Scientist: The target is the anti-sigma factor antagonist from Anaerotignum.

Target sequence: MELKFLKRNRTLIIKIDGEIDHHTCEVLRGETDRAFEKMGGKNIIFRMGGVSFMDSSGIGAIIGRYKNIQRLGGRIAVAEANERVEQIFRLSAMQSLIPSFPNIDLALEYVEGGKN

Starting minibinder: MITIEEVKKALANASKEELEEKIEEVQEKMGERLKELIETDKDFDEEKAKKFASDFINAVLEAIKEKEKQ

Backbone model:
């Protein structure tokens, strides 16, 4: 699993490539929290086009970040989700919490447009 | 508030033709429950969220698998 971080305005963009499972989730959690502390921001976008696998551990890590961001008055979105990611989001009922967008620009419009 | 046991019963009782519709119904209800837990339950942490997701995903996948055998 590889992670890349980019900040745009008040949004931390997290590009995830590879598998998100119980082993890699600790890395995802730790690096995301560290990047958020270092780079700042209020919103998160997960770019998930390169995610090949995700299980309930990944869902839990995302929900944990969602809860933190919501307390700051920010928003979370997913961008570029492939069919596998979309399926697990439906199976986990995540689409009620975290909207998915086909590209980063639409996701940015959503998280930045909320007037945090 | 809908429970995992109620989800399992609802999906088990659905026909193969109804299963997709019933899954969408329980996904909506569970999504509402998840949102409420996150917003109101101070003790609902990441580990509980993982278990919530695991239990729900497993219930849905098991129902799909069982109907494919029919």
């Amino acid at each position: 699993m590889e992670l890349k971080f980019l900040k745009r305005n008040r949004t931390l963009i997290i590009k995830i490539d590879g598998e998100i499972d119980h082993h890699t989730c600790e890395v995802l959690r730790g690096e995301t929290d560290r990047a958020f502390e270092k780079m700042g921001g209020k919103n998160i976008i997960f770019r998930m086009g390169g995610v090949s696998f995700m299980d309930s551990s990944g869902i839990g890590a995302i929900i944990g970040r969602y809860k933190n961001i919501q307390r700051l008055g920010g928003r979370i979105a997913v961008a570029e989700a492939n069919e596998r990611v979309e399926q697990i989001f439906r199976l986990s009922a995540m689409q009620s919490l975290i909207p998915s967008f086909p590209n980063i620009d639409l996701a940015l419009e959503y998280v930045e447009g909320g007037k945090n | 508030m809908i429970t995992i046991e109620e989800v399992k019963k609802a999906l088990a009782n659905a026909s193969k033709e109804e299963l997709e519709e019933k899954i969408e119904e329980v996904q909506e209800k569970m999504g509402e429950r998840l949102k409420e837990l996150i917003e109101t339950d101070k003790d609902f942490d990441e580990e509980k969220a993982k278990k919530f997701a695991s239990d729900f995903i497993n219930a849905v996948l098991e129902a799909i698998k069982e109907k494919e055998k029919q």

The structures and binding effects described here may be plausible, but they are computed, not measured.

The first round is E39R, in the binder's helix 2, where E39 only grazes target Q70. What happens?

Colleague: Predicted affinity decreases, and the variant has no reliable placement on the target. That marginal contact doesn't explain the result. The starting design remains the template, the best design so far.

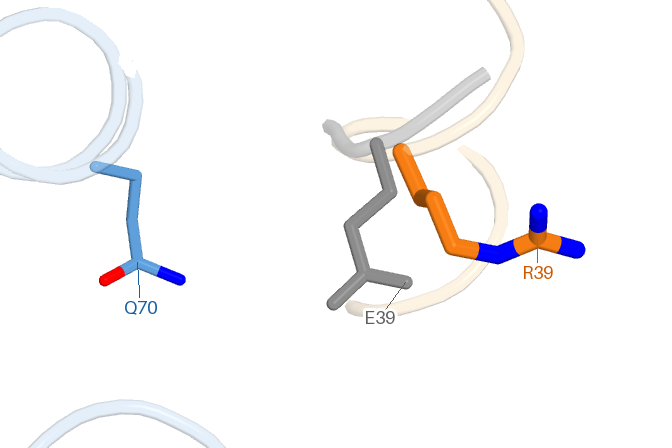
E39R beside target Q70, with the old side chain gray, the new one orange and target residues blue. Dashes in these pictures mark polar contacts in a single prediction; the text counts only contacts that most of the models share.

Scientist: What about F56L in helix 3? F56 rests on target L91, S92 and A93.

Colleague: It brings a large predicted gain and becomes the template. Leucine keeps only the S92 contact, so a smaller hydrophobic side chain may let the helix seat more comfortably.

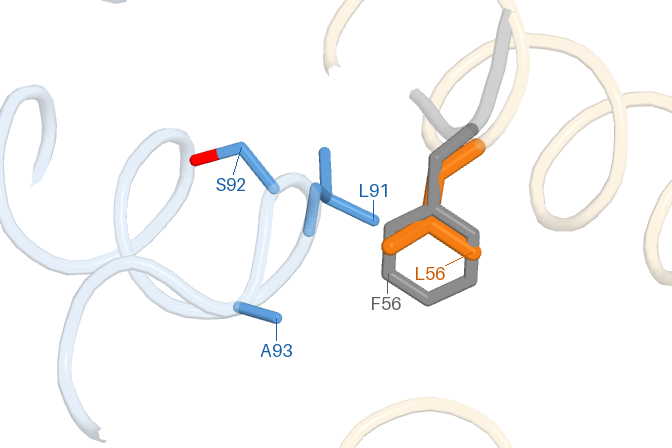
F56L with target L91, S92 and A93.

Scientist: Next door, I57 meets target I88, L91 and S92. How does I57F fare?

Colleague: Predicted affinity is far lower, and no convincing complex forms in the model. The rigid ring probably crowds this patch. I57 stays.

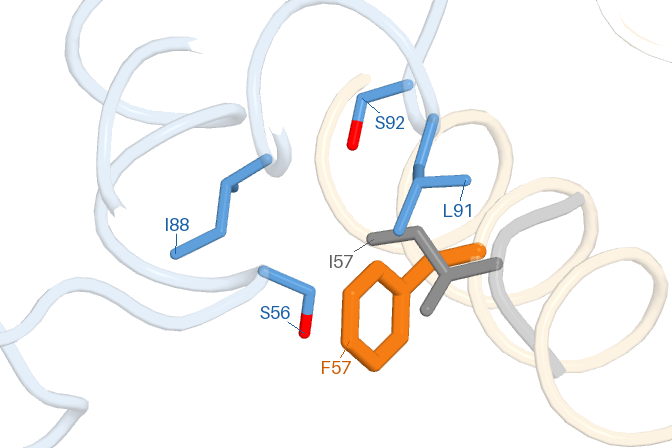
I57F with target S56, I88, L91 and S92.

Scientist: In helix 2, K35 leans on target L97. What does K35R do?

Colleague: Predicted affinity is essentially unchanged. Arginine keeps that contact and adds a hydrogen bond to the target's S96 backbone, apparently for little net benefit. The template keeps lysine.

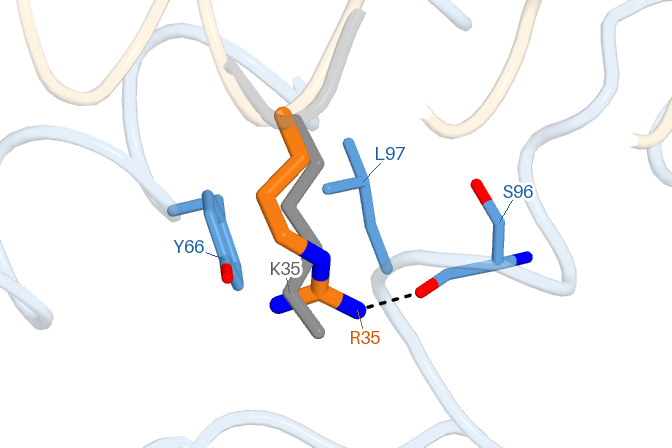
K35R with target Y66, S96 and L97.

Scientist: Q27I and E28A come together in helix 2. Q27 hydrogen-bonds to the backbone of target R90, while E28 just brushes target S96.

Colleague: Predicted affinity increases, and both enter the template. I27 lies against target R90, L91 and A93, and A28 makes no lasting contact. Binder G31 gains a backbone hydrogen bond to target S96, and binder L56 reaches target L91. Hydrophobic packing plausibly outweighs the lost bond, though neither substitution can be credited alone.

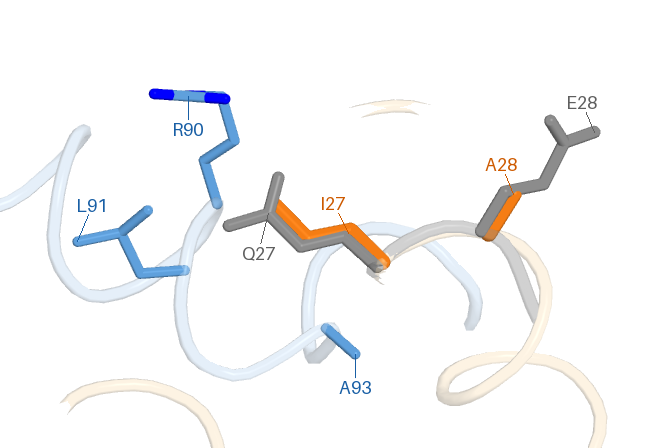
Q27I and E28A with target R90, L91 and A93.

Scientist: And I57M with L61K, in helix 3? I57 now touches target L91 and S92, and L61 also touches L91.

Colleague: Predicted affinity stays about level, so neither is kept. Methionine adds target I88 to the existing contacts, while lysine lets go of L91. The effects may cancel, or both may be small.

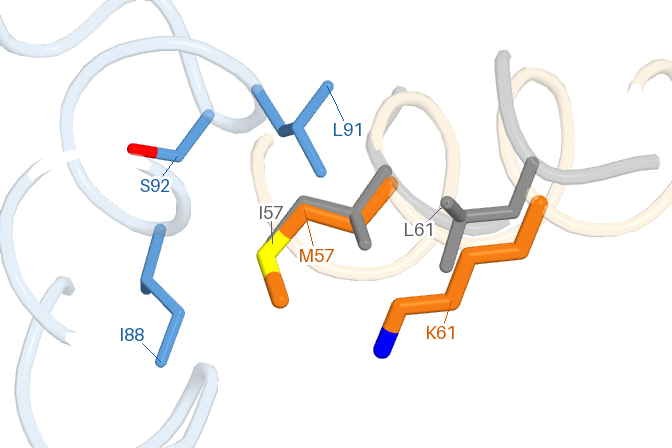
I57M and L61K with target I88, L91 and S92.

Scientist: A53, also in helix 3, sits against target I59. What comes of A53T?

Colleague: A large predicted loss, so alanine stays. Threonine touches target I59 and S92, while binder L34 loses target I63. The branched, polar side chain may fit poorly in a space that suits a methyl group, and it also favors helices less.

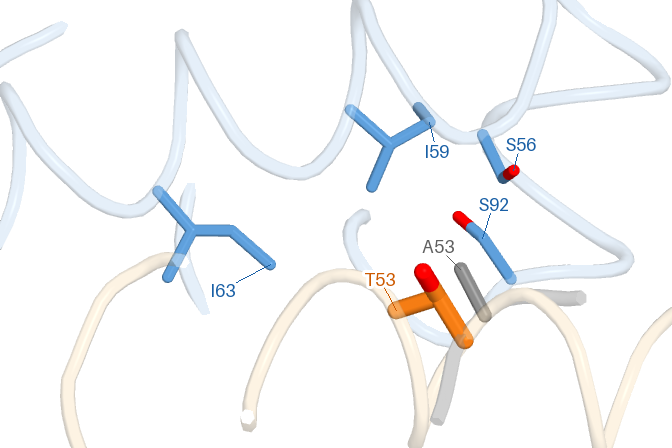
A53T with target S56, I59, I63 and S92.

Scientist: The next round pairs I23M with K50R. I23 in helix 2 hardly reaches target R90. K50 in helix 3 lies along target S56 and S57, hydrogen-bonding to the latter.

Colleague: There is no appreciable change in predicted affinity, and the template stands. M23 has no stable contact, R50 keeps both serines without the hydrogen bond, and binder I27 loses target R90. That bond therefore seems dispensable.

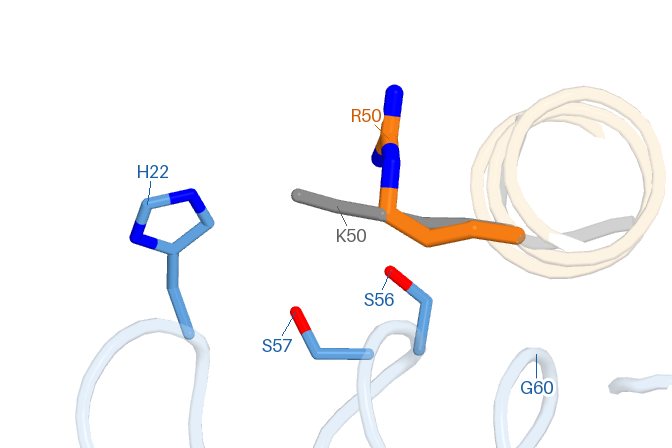
K50R with target H22, S56, S57 and G60.

Scientist: F44, in the loop between these helices, hydrogen-bonds through its backbone to target K67. What about F44I?

Colleague: The modelled interface deteriorates sharply, so F44 stays. Isoleucine keeps the bond and even packs against K67, though binder L34 loses target I63. The contacts give no clear explanation; perhaps the ring supports the binder's own fold.

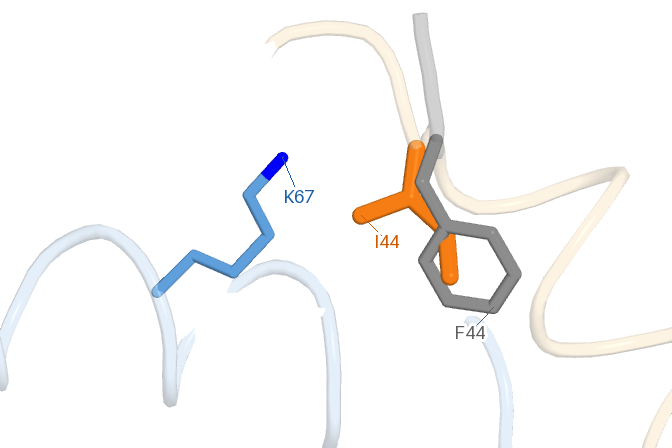
F44I with target K67.

Scientist: Back at I27, which covers target R90, L91 and A93, how does I27W do?

Colleague: Predicted affinity decreases steeply, and I27 is retained. Tryptophan touches R90 and L91 and hydrogen-bonds to the R90 backbone, but the A93 contact goes, and binder L56 loses target L91. Its bulk probably disturbs the neighboring packing.

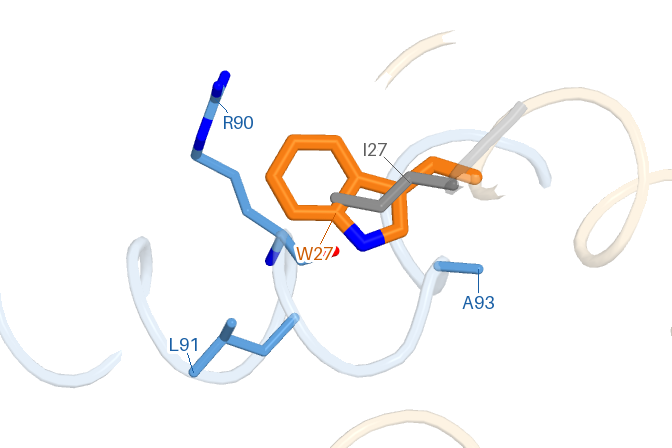
I27W with target R90, L91 and A93.

Scientist: Then G31L with L56N? G31 has its backbone bond to target S96, and L56 rests on target L91 and S92.

Colleague: Predicted affinity is much lower, with no dependable binding geometry, and both are dropped. Leucine may not fit where glycine allows a close approach, and asparagine may put a polar group against L91. Either could be responsible.

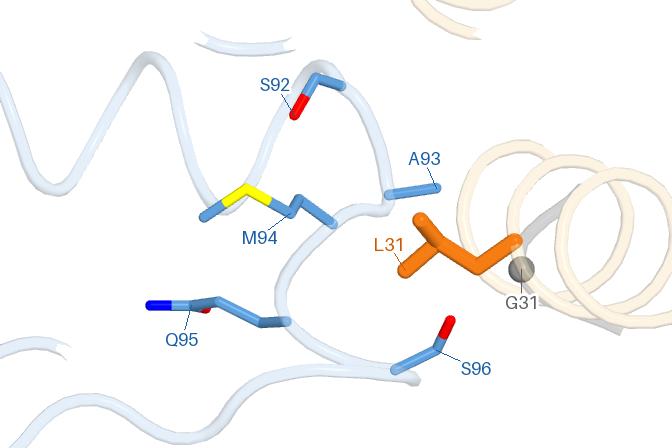
G31L, with the variant laid onto the earlier design's pose, beside target S92, A93, M94, Q95 and S96.

Scientist: L34 in helix 2 contacts target I63 and L97. What does L34Y give?

Colleague: A predicted loss, so leucine stays. Tyrosine keeps both contacts and adds target A93 and M94. Touching more residues need not mean fitting better, and the ring or its hydroxyl may be awkward to bury here.

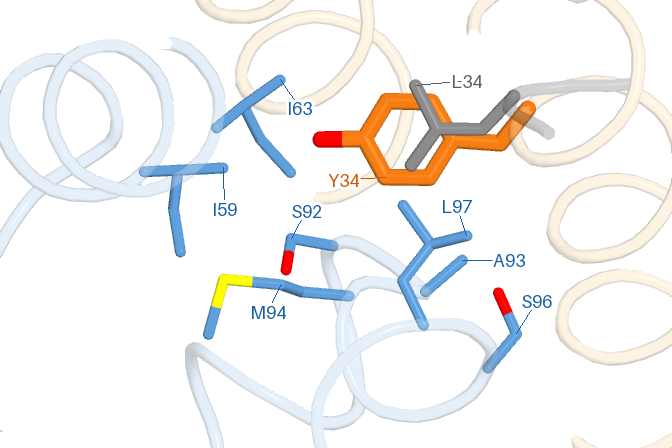
L34Y with target residues including I63, A93, M94 and L97.

Scientist: E46 in helix 3 lies against target R29, G60 and A61, and forms salt bridges with R29 and R65. What happens with E46L?

Colleague: The modelled interface deteriorates greatly, and the binder's placement becomes uncertain. Leucine cannot pair with either arginine, which suggests that the negative charge matters. The template is unchanged.

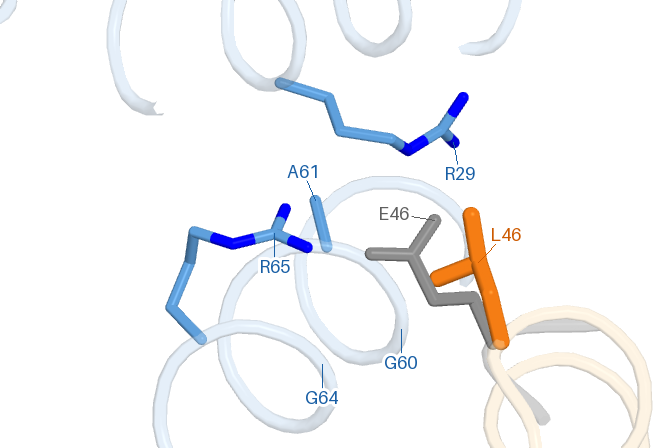
E46L with target R29, G60, A61, G64 and R65.

Scientist: How about M30F with L34V, in helix 2? M30 skims target A93, and L34 meets target I63 and L97.

Colleague: The pair gives a large predicted loss and is discarded. No trustworthy pose emerges. Valine might fall short of the hydrophobic patch, or phenylalanine might crowd it, but this round can't separate them.

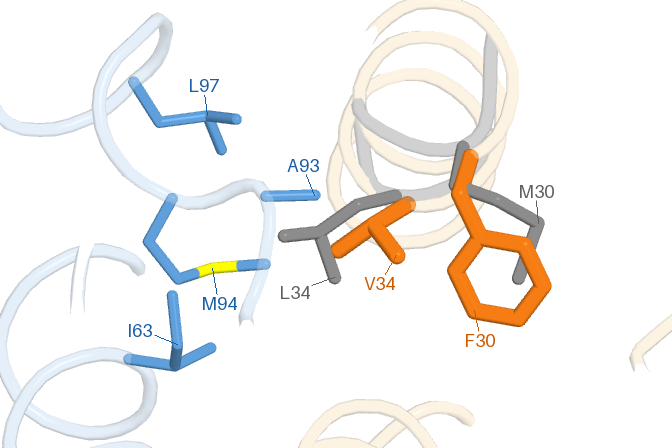
L34V and M30F with target I63, A93, M94 and L97.

Scientist: And I38R with A53Q? I38 in helix 2 nestles among target I63, Y66, K67 and L97, while A53 faces target I59.

Colleague: Predicted affinity is far lower, with no well-defined complex, so neither is carried forward. Arginine would bring positive charge into a largely hydrophobic site beside K67, and glutamine needs more room than alanine. Either or both could be the cause.

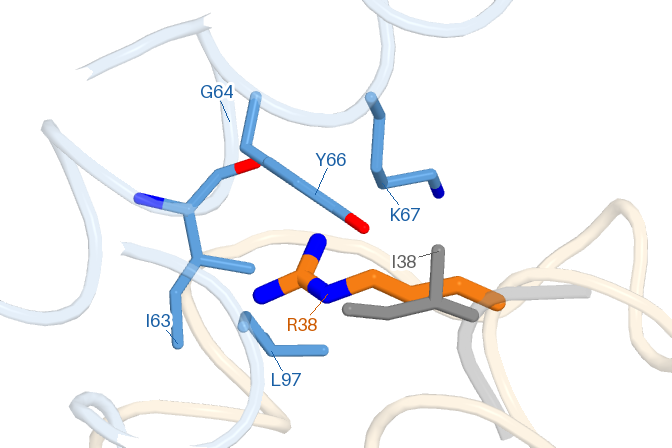
I38R, with the variant laid onto the earlier design's pose, beside target I63, G64, Y66, K67 and L97.

Scientist: Another round combines I23Y and K35S. I23 only grazes target R90. In this template, K35 rests on target S96 and L97 and hydrogen-bonds to the S96 backbone.

Colleague: Predicted affinity decreases greatly, and the model cannot place the binder with confidence. Serine probably lacks the reach that lysine and arginine share, although the tyrosine could also be responsible. The template stands.

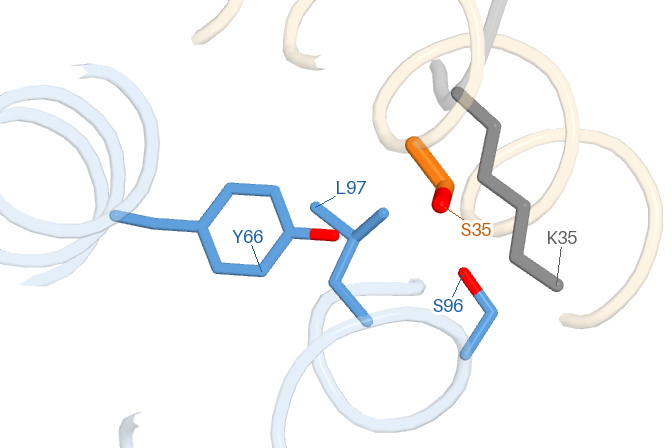
K35S, with the variant laid onto the earlier design's pose, beside target Y66, S96 and L97.

Scientist: What about E46D? E46 still touches target R29, G60 and A61, with salt bridges to R29 and R65.

Colleague: Predicted affinity is higher, and this becomes the template. Aspartate keeps just the G60 contact and the R65 salt bridge, while the backbones of binder D41 and K42 gain hydrogen bonds to target K67. The shorter acid may draw the loop closer while preserving the charge that leucine removes. Binder L34 loses target I63 here too, so that loss alone is unlikely to explain the A53T and F44I results.

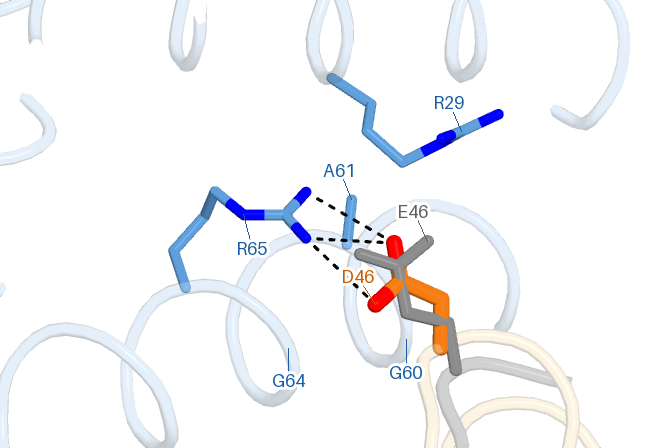
E46D with target R29, G60, A61, G64 and R65.

Scientist: Which design is best overall?

Colleague: The one carrying Q27I, E28A, E46D and F56L. Its predicted affinity is far higher than the starting design's, and its interface is modelled with confidence.

Final sequence: MITIEEVKKALANASKEELEEKIEEVIAKMGERLKELIETDKDFDDEKAKKFASDLINAVLEAIKEKEKQ

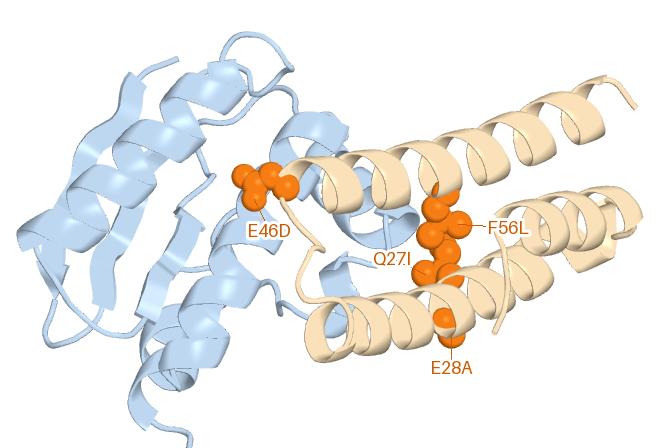
The final complex, with the target pale blue, the binder pale orange and side chains that differ from the start as orange spheres.

Scientist: So what does this target want from a binder?

Colleague: The predictions favor medium-sized aliphatic side chains on its hydrophobic patches. Binder I27, L56, I57, V60 and L61 gather around target L91. Binder L34 and I38 cover target L97, alongside a long side chain at 35, where lysine and arginine do about equally well.

Small residues appear to suit the close approaches: binder G31 at target S96, A53 at target I59, and the untested A49 at target I63. On the polar side, the predictions favor a short acid at binder position 46 facing target R65, and a loop that keeps F44 and offers its backbone to target K67.

They argue against aromatic rings at binder positions 27, 34, 56 and 57, threonine at 53, arginine at 39, isoleucine at 44 and a hydrophobic replacement for the acid at 46. Enlarging 30 or 31, shortening 34 or 35, charging 38, making 56 polar, and placing tyrosine at 23 or glutamine at 53 also look risky, though that evidence comes only from paired substitutions.